Engineer: The target is a DUF982 domain-containing protein from the Rhizobium/Agrobacterium group.

Target sequence: MSQHLWPTPIQFETSDGYAYSVNGPREALEALVSIFPDKFGSRYDEAVQACKAVLEGQAATDTTRSKFLSSLNENGLRVIDA

Starting nanobody, numbered sequentially: QVQLVESGGGLVQAGGSLRLSCAASGFTFKQSPMRWYRQAPGKEREWVAAIGKDGRNTYYADSVKGRFTISRDNAKNTVYLQMNSLKPEDTAVYYCNVLLLGRSPEADQYWGQGTQVTVSA

The two are predicted to dock like this:
Amino acid sequence: MSQHLWPTPIQFETSDGYAYSVNGPREALEALVSIFPDKFGSRYDEAVQACKAVLEGQAATDTTRSKFLSSLNENGLRVIDA
Amino acid sequence: QVQLVESGGGLVQAGGSLRLSCAASGFTFKQSPMRWYRQAPGKEREWVAAIGKDGRNTYYADSVKGRFTISRDNAKNTVYLQMNSLKPEDTAVYYCNVLLLGRSPEADQYWGQGTQVTVSA
């Protein structure tokens, strides 16, 4: 079983106060599509593409964490713990 | 099936204006953020603007801030890009885009065929 996990999860909050915990590129991609309200910016696009590339077997997991953090910041979502 | 059809492109002199439209069908438009991208010859496609599902939040790349305005009409399933103070470097094919959750855990992006904008000096 291929499991793409970051060394530590990322926790973030949306403006409605719900908190989410993301453990790797698969959960990150699901959050980018289903949780991010407005889905904008170059950092967002980079995070989507990086996560997809890992899930398609075309890239290593280790750069997706920082790209996901950048996408949260660009989209104004608050990082609780990273 | 998802369809996005851009229109409104054309040839315009620097300093001019154009308004692009993107007609959408095959998904729940009013629940979906919408985006505009552009691709100049020999360059990678780049994000230009985005709008939240109810039209209240808008976002722009730095290169177009203050000149371009994104808007939407949920009753017509249409997103717009008003482009003012156009420059030759705005010359590109402009695409509208939506990102939806796909059949598997992957996300699917959907693109229109694009509309050409050419800005002459």

Analyst: Every structure and outcome here is a computed prediction, not an experimental measurement.

Engineer: What happens when the binder takes L99G and L101I?

Analyst: Predicted binding is much weaker. Both CDR3 leucines rest against the target's V33, and L99 also meets its Y44. Glycine removes one hydrophobic side chain and isoleucine reshapes the other. The candidate has no reliable docked structure, and the swaps' effects cannot be separated.

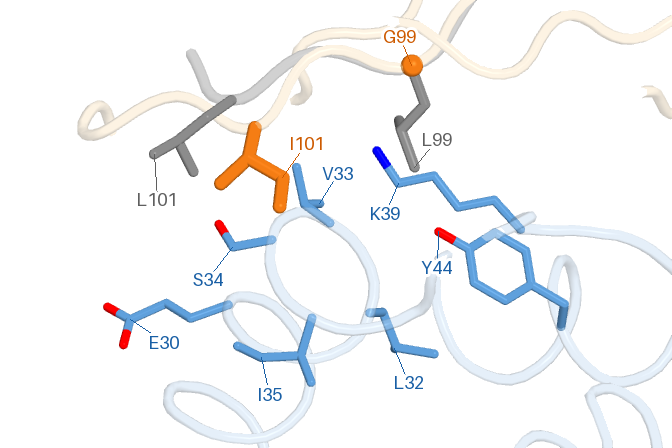
L99G and L101I overlaid on the earlier pose near target V33 and Y44, with old side chains gray, new ones orange and target residues blue. Each close-up shows one of several predicted models, with close polar atoms joined by dashes; the discussion ignores those that don't recur across predictions.

Engineer: Back on the starting design, what about P105L with A107G?

Analyst: The predicted effect is strongly negative, and the binding mode becomes uncertain. In CDR3, P105 originally touches the target's R26, while A107 sits against its L29 and V33 and hydrogen-bonds to its K52 through the backbone. Losing both a rigid proline and alanine's methyl group may loosen the loop.

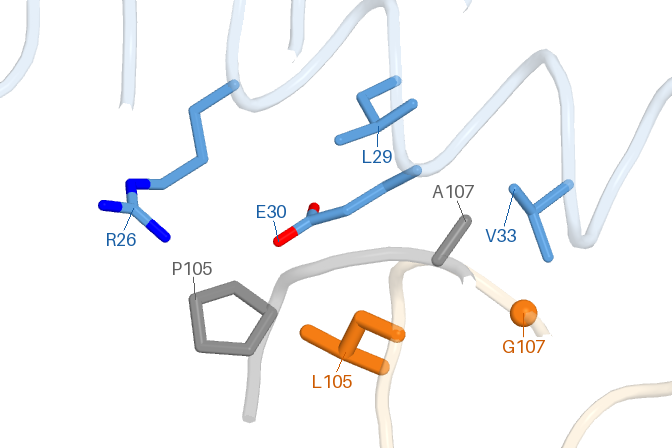
P105L and A107G with target R26, L29 and V33.

Engineer: And Y59L with A107D?

Analyst: This is expected to be a far weaker binder, with no dependable pose. Y59 in CDR2 lies against the target's D38 and F40 and hydrogen-bonds to D38, which a leucine side chain cannot do. Aspartate at 107 brings charge to a spot beside the target's hydrophobic L29 and V33. Either could be costly.

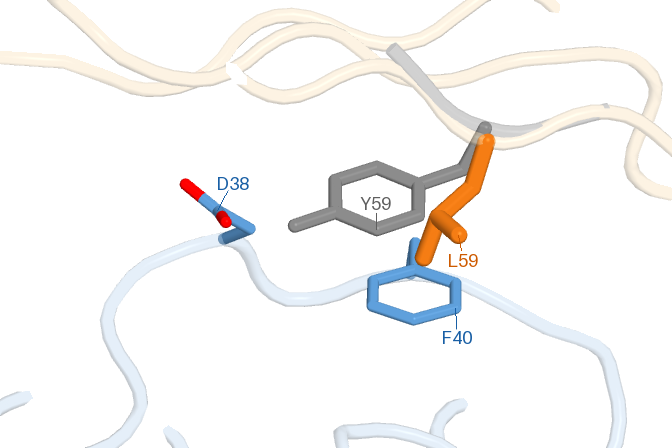
Y59L overlaid on the earlier pose beside target D38 and F40.

Engineer: How does P105G fare alone?

Analyst: Predicted affinity increases, making this the best design so far. Proline's contact with the target's R26 gives way to a faint one with its E30, and the binder's A107 leaves target V33. Those contacts don't explain the gain, though glycine may let CDR3 settle more comfortably.

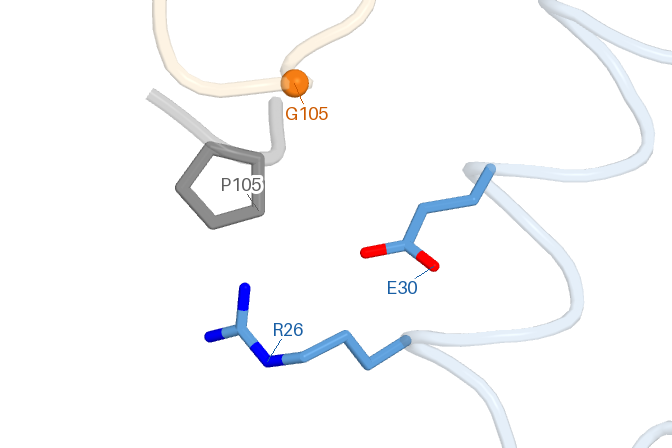
P105G with target R26 and E30.

Engineer: Keeping P105G, what do T58S and Q109Y do?

Analyst: They are predicted to be beneficial, and both are carried forward. In CDR3, Q109 only grazes the target's Q49, whereas tyrosine hydrogen-bonds to its D45 and lies against D45 and V48. A ring tipped with a hydroxyl suits that mix of acidic and hydrophobic helix surface. Position 58 in CDR2 makes no lasting contact either way, so tyrosine is the likelier cause, though it isn't tested alone.

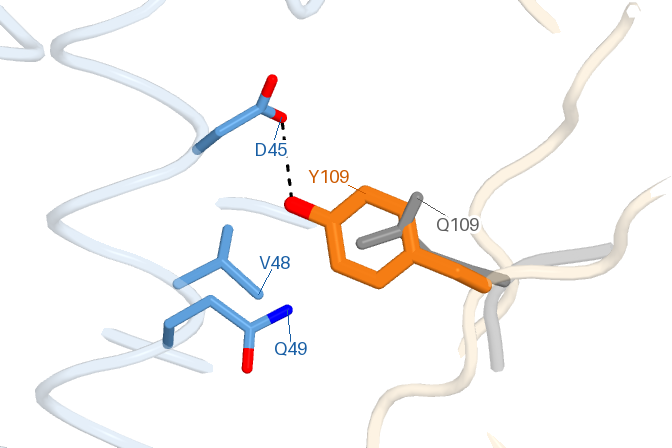
Q109Y with target D45, V48 and Q49.

Engineer: What comes of adding A50S and G105V?

Analyst: Predicted binding is much weaker, despite extra contacts. In CDR2, serine keeps A50's contact with the target's F40 and adds a hydrogen bond to the backbone of its K39. The binder's L99 gains a backbone bond to K39 too. Valine at 105 rests on target E30, where glycine only brushes target L29. The contacts leave the loss unexplained, although valine could restrict the loop.

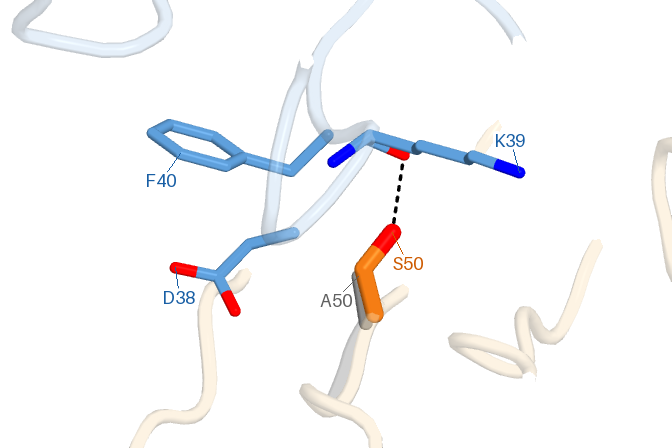
A50S with target K39 and F40.

Engineer: What about P33D, in CDR1?

Analyst: Predicted affinity decreases sharply. The binder's proline nestles against the target's D38 and K39. Aspartate forms a salt bridge with K39 and a hydrogen bond to its backbone, but it also puts negative charge next to D38. The pose shifts, and the binder's R35 loses its salt bridge to target D45. The new pairing apparently cannot make up for that disruption.

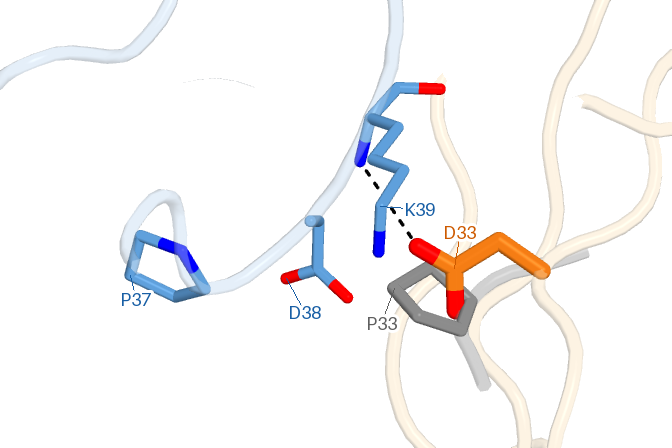
P33D with target D38 and K39.

Engineer: How do R35S and Y59D do together?

Analyst: The pair is predicted to be highly deleterious, and the complex cannot be modelled reliably. Serine cannot replace the salt bridge from R35 in CDR1 to the target's D45. Aspartate at 59 removes the ring that meets target F40 and brings like charge toward target D38. Both plausibly hurt on this acidic surface.

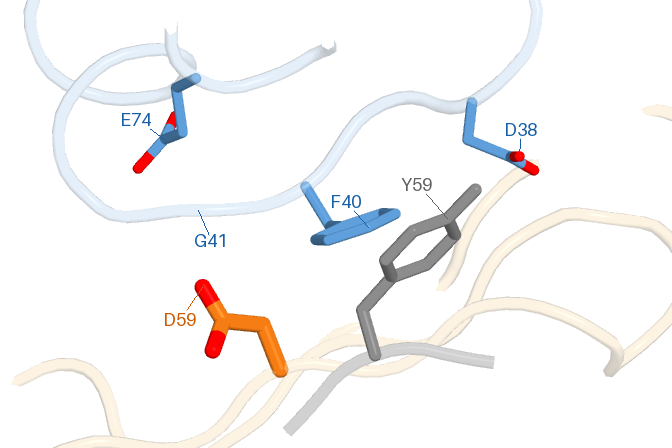
Y59D with target D38 and F40.

Engineer: And P33R with L101G?

Analyst: Predicted binding is far weaker, with no trustworthy placement. Arginine could in principle pair with the target's D38, but it is much longer than proline and shares the charge of the neighboring K39. Glycine also removes the leucine that touches target V33, so the cause is ambiguous.

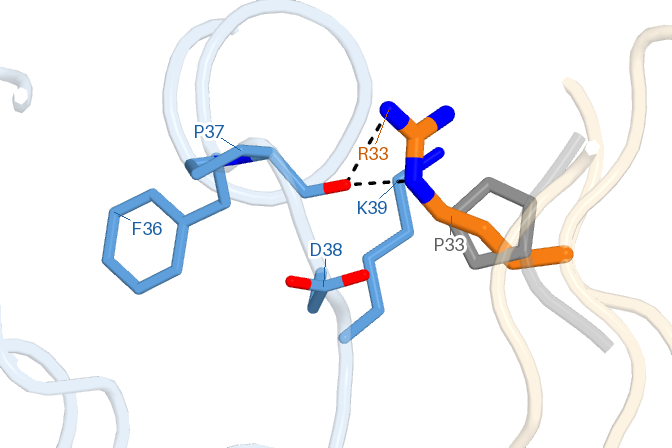
P33R with target P37, D38 and K39.

Engineer: What does Y59W do by itself?

Analyst: It has a large negative predicted effect and leaves the docking unresolved. Tryptophan is still aromatic, but it is bulkier and lacks the hydroxyl. The target's D38 and F40 seem to need tyrosine's particular shape and hydrogen-bonding geometry.

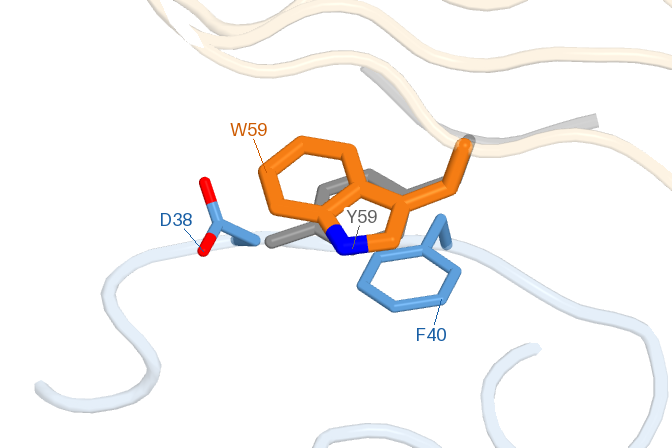
Y59W with target D38 and F40.

Engineer: And P33E?

Analyst: Predicted affinity falls steeply, and no convincing pose emerges. Glutamate reaches farther than aspartate but carries the same charge toward the target's D38. This position probably favors proline's compact, neutral ring against that target loop.

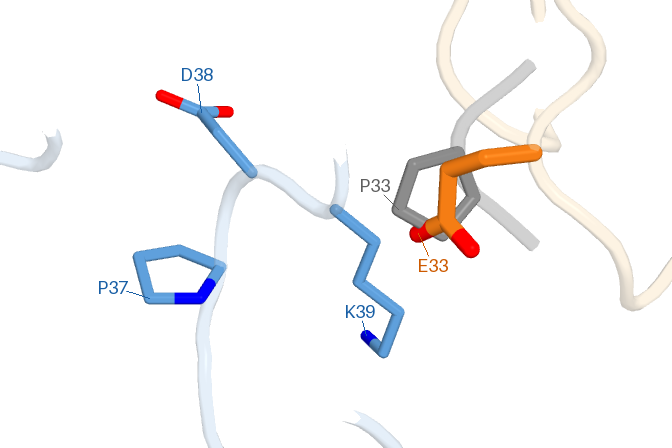
P33E with target D38 and K39.

Engineer: What if P33R is paired with G105L?

Analyst: That candidate is expected to be a much weaker binder, and its orientation is uncertain. Proline's fit against the target's D38 and K39 is given up again, while leucine adds bulk where glycine skims target L29. Each could contribute.

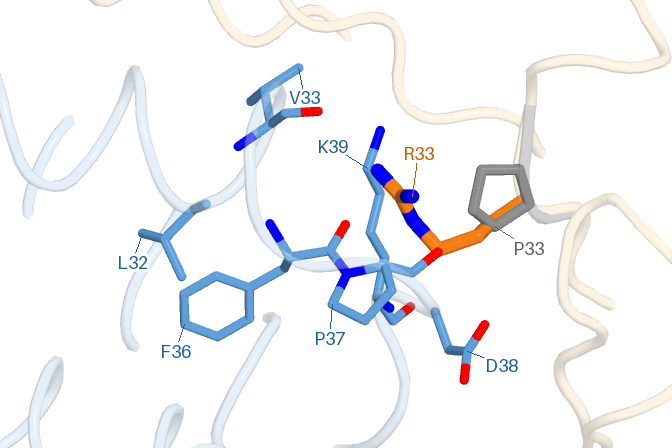
P33R overlaid on the earlier pose near target D38 and K39.

Engineer: How about N57A and Y59L, both in CDR2?

Analyst: Predicted binding is much weaker, without a credible docked structure. In the best design so far, N57 only brushes the target's D38, while Y59 hydrogen-bonds to it and meets target F40. Losing tyrosine is the likelier cause, since Y59W alone also does badly.

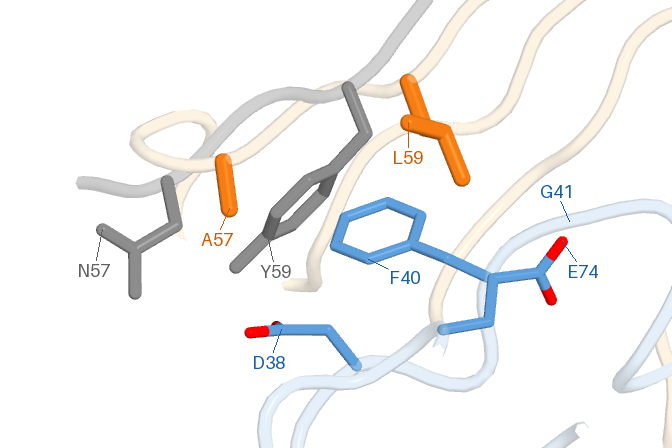
N57A and Y59L with target D38 and F40.

Engineer: What does A50V give?

Analyst: It is predicted to be strongly deleterious, and the binder has no reliable placement. Alanine sits against the target's F40, which the binder's W47 and Y59 also meet in the starting design. Branched valine may crowd that ring. Serine is also larger than alanine and appears in a much weaker prediction, though with another swap.

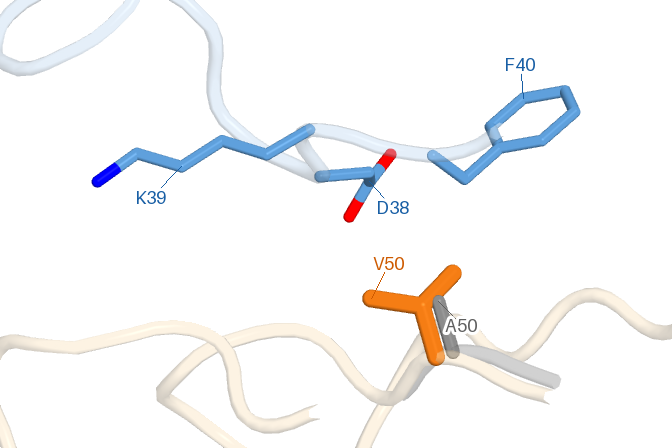
A50V with target K39 and F40.

Engineer: What about Y109K?

Analyst: Predicted affinity drops a long way, and the binding mode is unclear. Lysine might look like a good partner for the target's D45, but it gives up the ring lying against D45 and V48, along with the hydroxyl. Opposite charge alone appears to be a poor substitute.

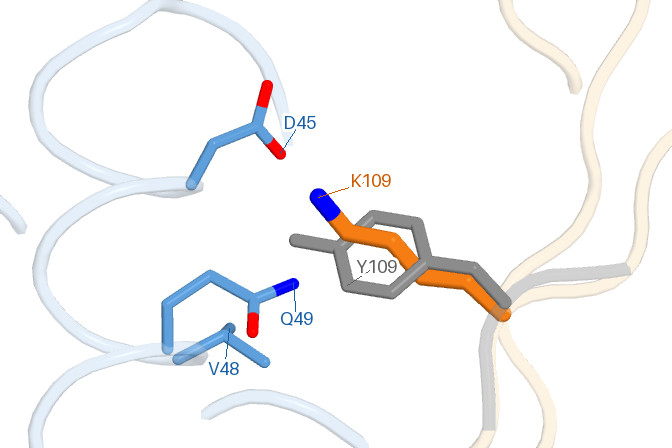
Y109K overlaid on the earlier pose beside target D45 and V48.

Engineer: And P33R with Y59A?

Analyst: The predicted effect is heavily negative, with no dependable pose. Both original residues touch the target's D38, and alanine also strips away the ring that meets its F40. The pair probably undermines the hold on that loop, but arginine's own share is unknown.

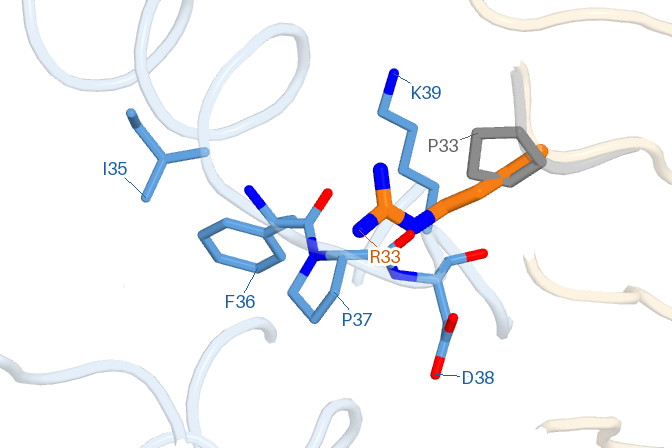
P33R overlaid on the earlier pose with target P37, D38 and K39.

Engineer: What happens with L99V and Y109F?

Analyst: Predicted binding is weaker. Valine loses leucine's contacts with the target's V33 and Y44 and makes a backbone hydrogen bond to its K39, while the binder's R35 now meets Y44. Phenylalanine stays against target D45 and V48 and also touches Q49, but has no hydroxyl to bond with D45. Either the shorter side chain or the missing hydroxyl could account for the decline.

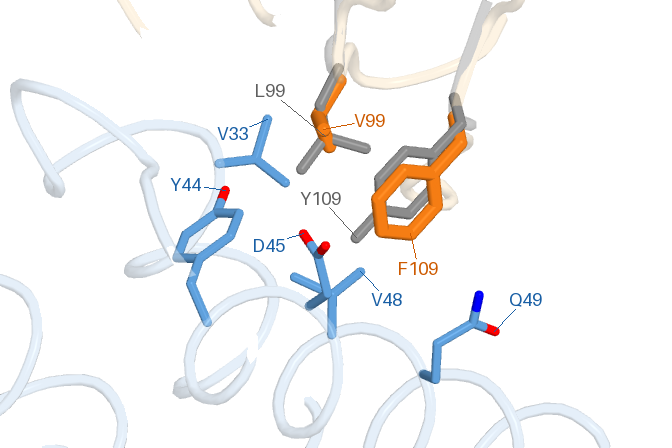
L99V and Y109F with target V33, Y44, D45 and V48.

Engineer: How does G52D with L101I turn out?

Analyst: Predicted affinity decreases greatly, and the complex is poorly defined. G52 in CDR2 just reaches the target's D38, so aspartate there risks crowding and repulsion. Isoleucine moves the branch point of the side chain touching target V33. Neither swap is tested alone.

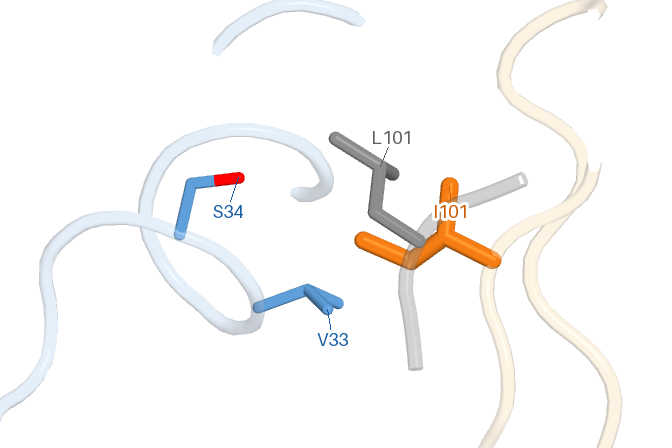
L101I with target V33 and S34.

Engineer: And S32N with L100G?

Analyst: This is expected to be a stronger binder, and both swaps are kept. Position 32 in CDR1 has no persistent target contact before or after, and position 100 in CDR3 only grazes the target's V33 either way. The binder's A107 gains side-by-side contact with target K52, while its L99 and L101 lose theirs with V33. Glycine may let CDR3 rearrange, but the contacts don't settle which swap helps.

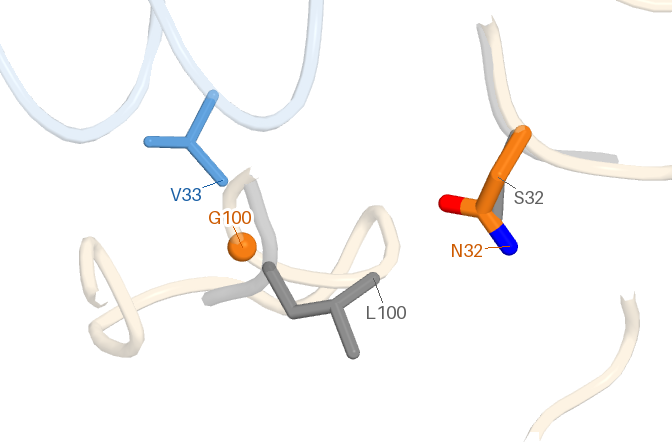
S32N and L100G, with target V33 shown.

Engineer: Which design is best overall?

Analyst: That last candidate, carrying S32N, T58S, L100G, P105G and Q109Y. Its predicted binding is much stronger than the starting design's, and its interface is modelled with confidence.

Final sequence: QVQLVESGGGLVQAGGSLRLSCAASGFTFKQNPMRWYRQAPGKEREWVAAIGKDGRNSYYADSVKGRFTISRDNAKNTVYLQMNSLKPEDTAVYYCNVLGLGRSGEADYYWGQGTQVTVSA

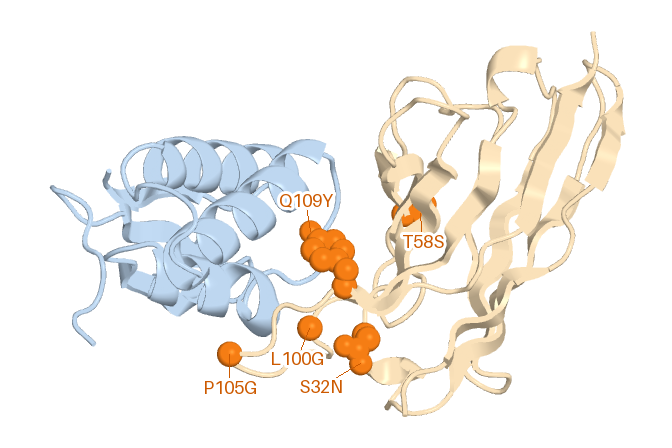
The whole final complex, with the target pale blue, the binder pale orange and side chains that differ from the start as orange spheres.

Engineer: So what does this target want from a binder?

Analyst: The predictions favor a close fit around the target's loop from D38 to G41. On the binder, that means compact proline at 33, small alanine at 50, framework W47 against F40 and G41, and tyrosine at 59 to meet F40 and hydrogen-bond to D38.

On the target's helices, D45 takes a salt bridge from the binder's R35 and hydrogen bonds from framework Y37 and from Y109, whose ring also covers target V48. The binder's L99 supplies hydrophobic contact with target Y44, and its small A107 fits against target L29 and K52. Glycine is favored at binder position 105 and, alongside S32N, at 100.

The predictions argue against acidic residues near the target's D38, extra bulk beside its F40, and replacing the binder's tyrosines at 59 or 109. An added hydrogen bond or salt bridge is no guarantee of stronger predicted binding, especially if it disturbs the existing fit.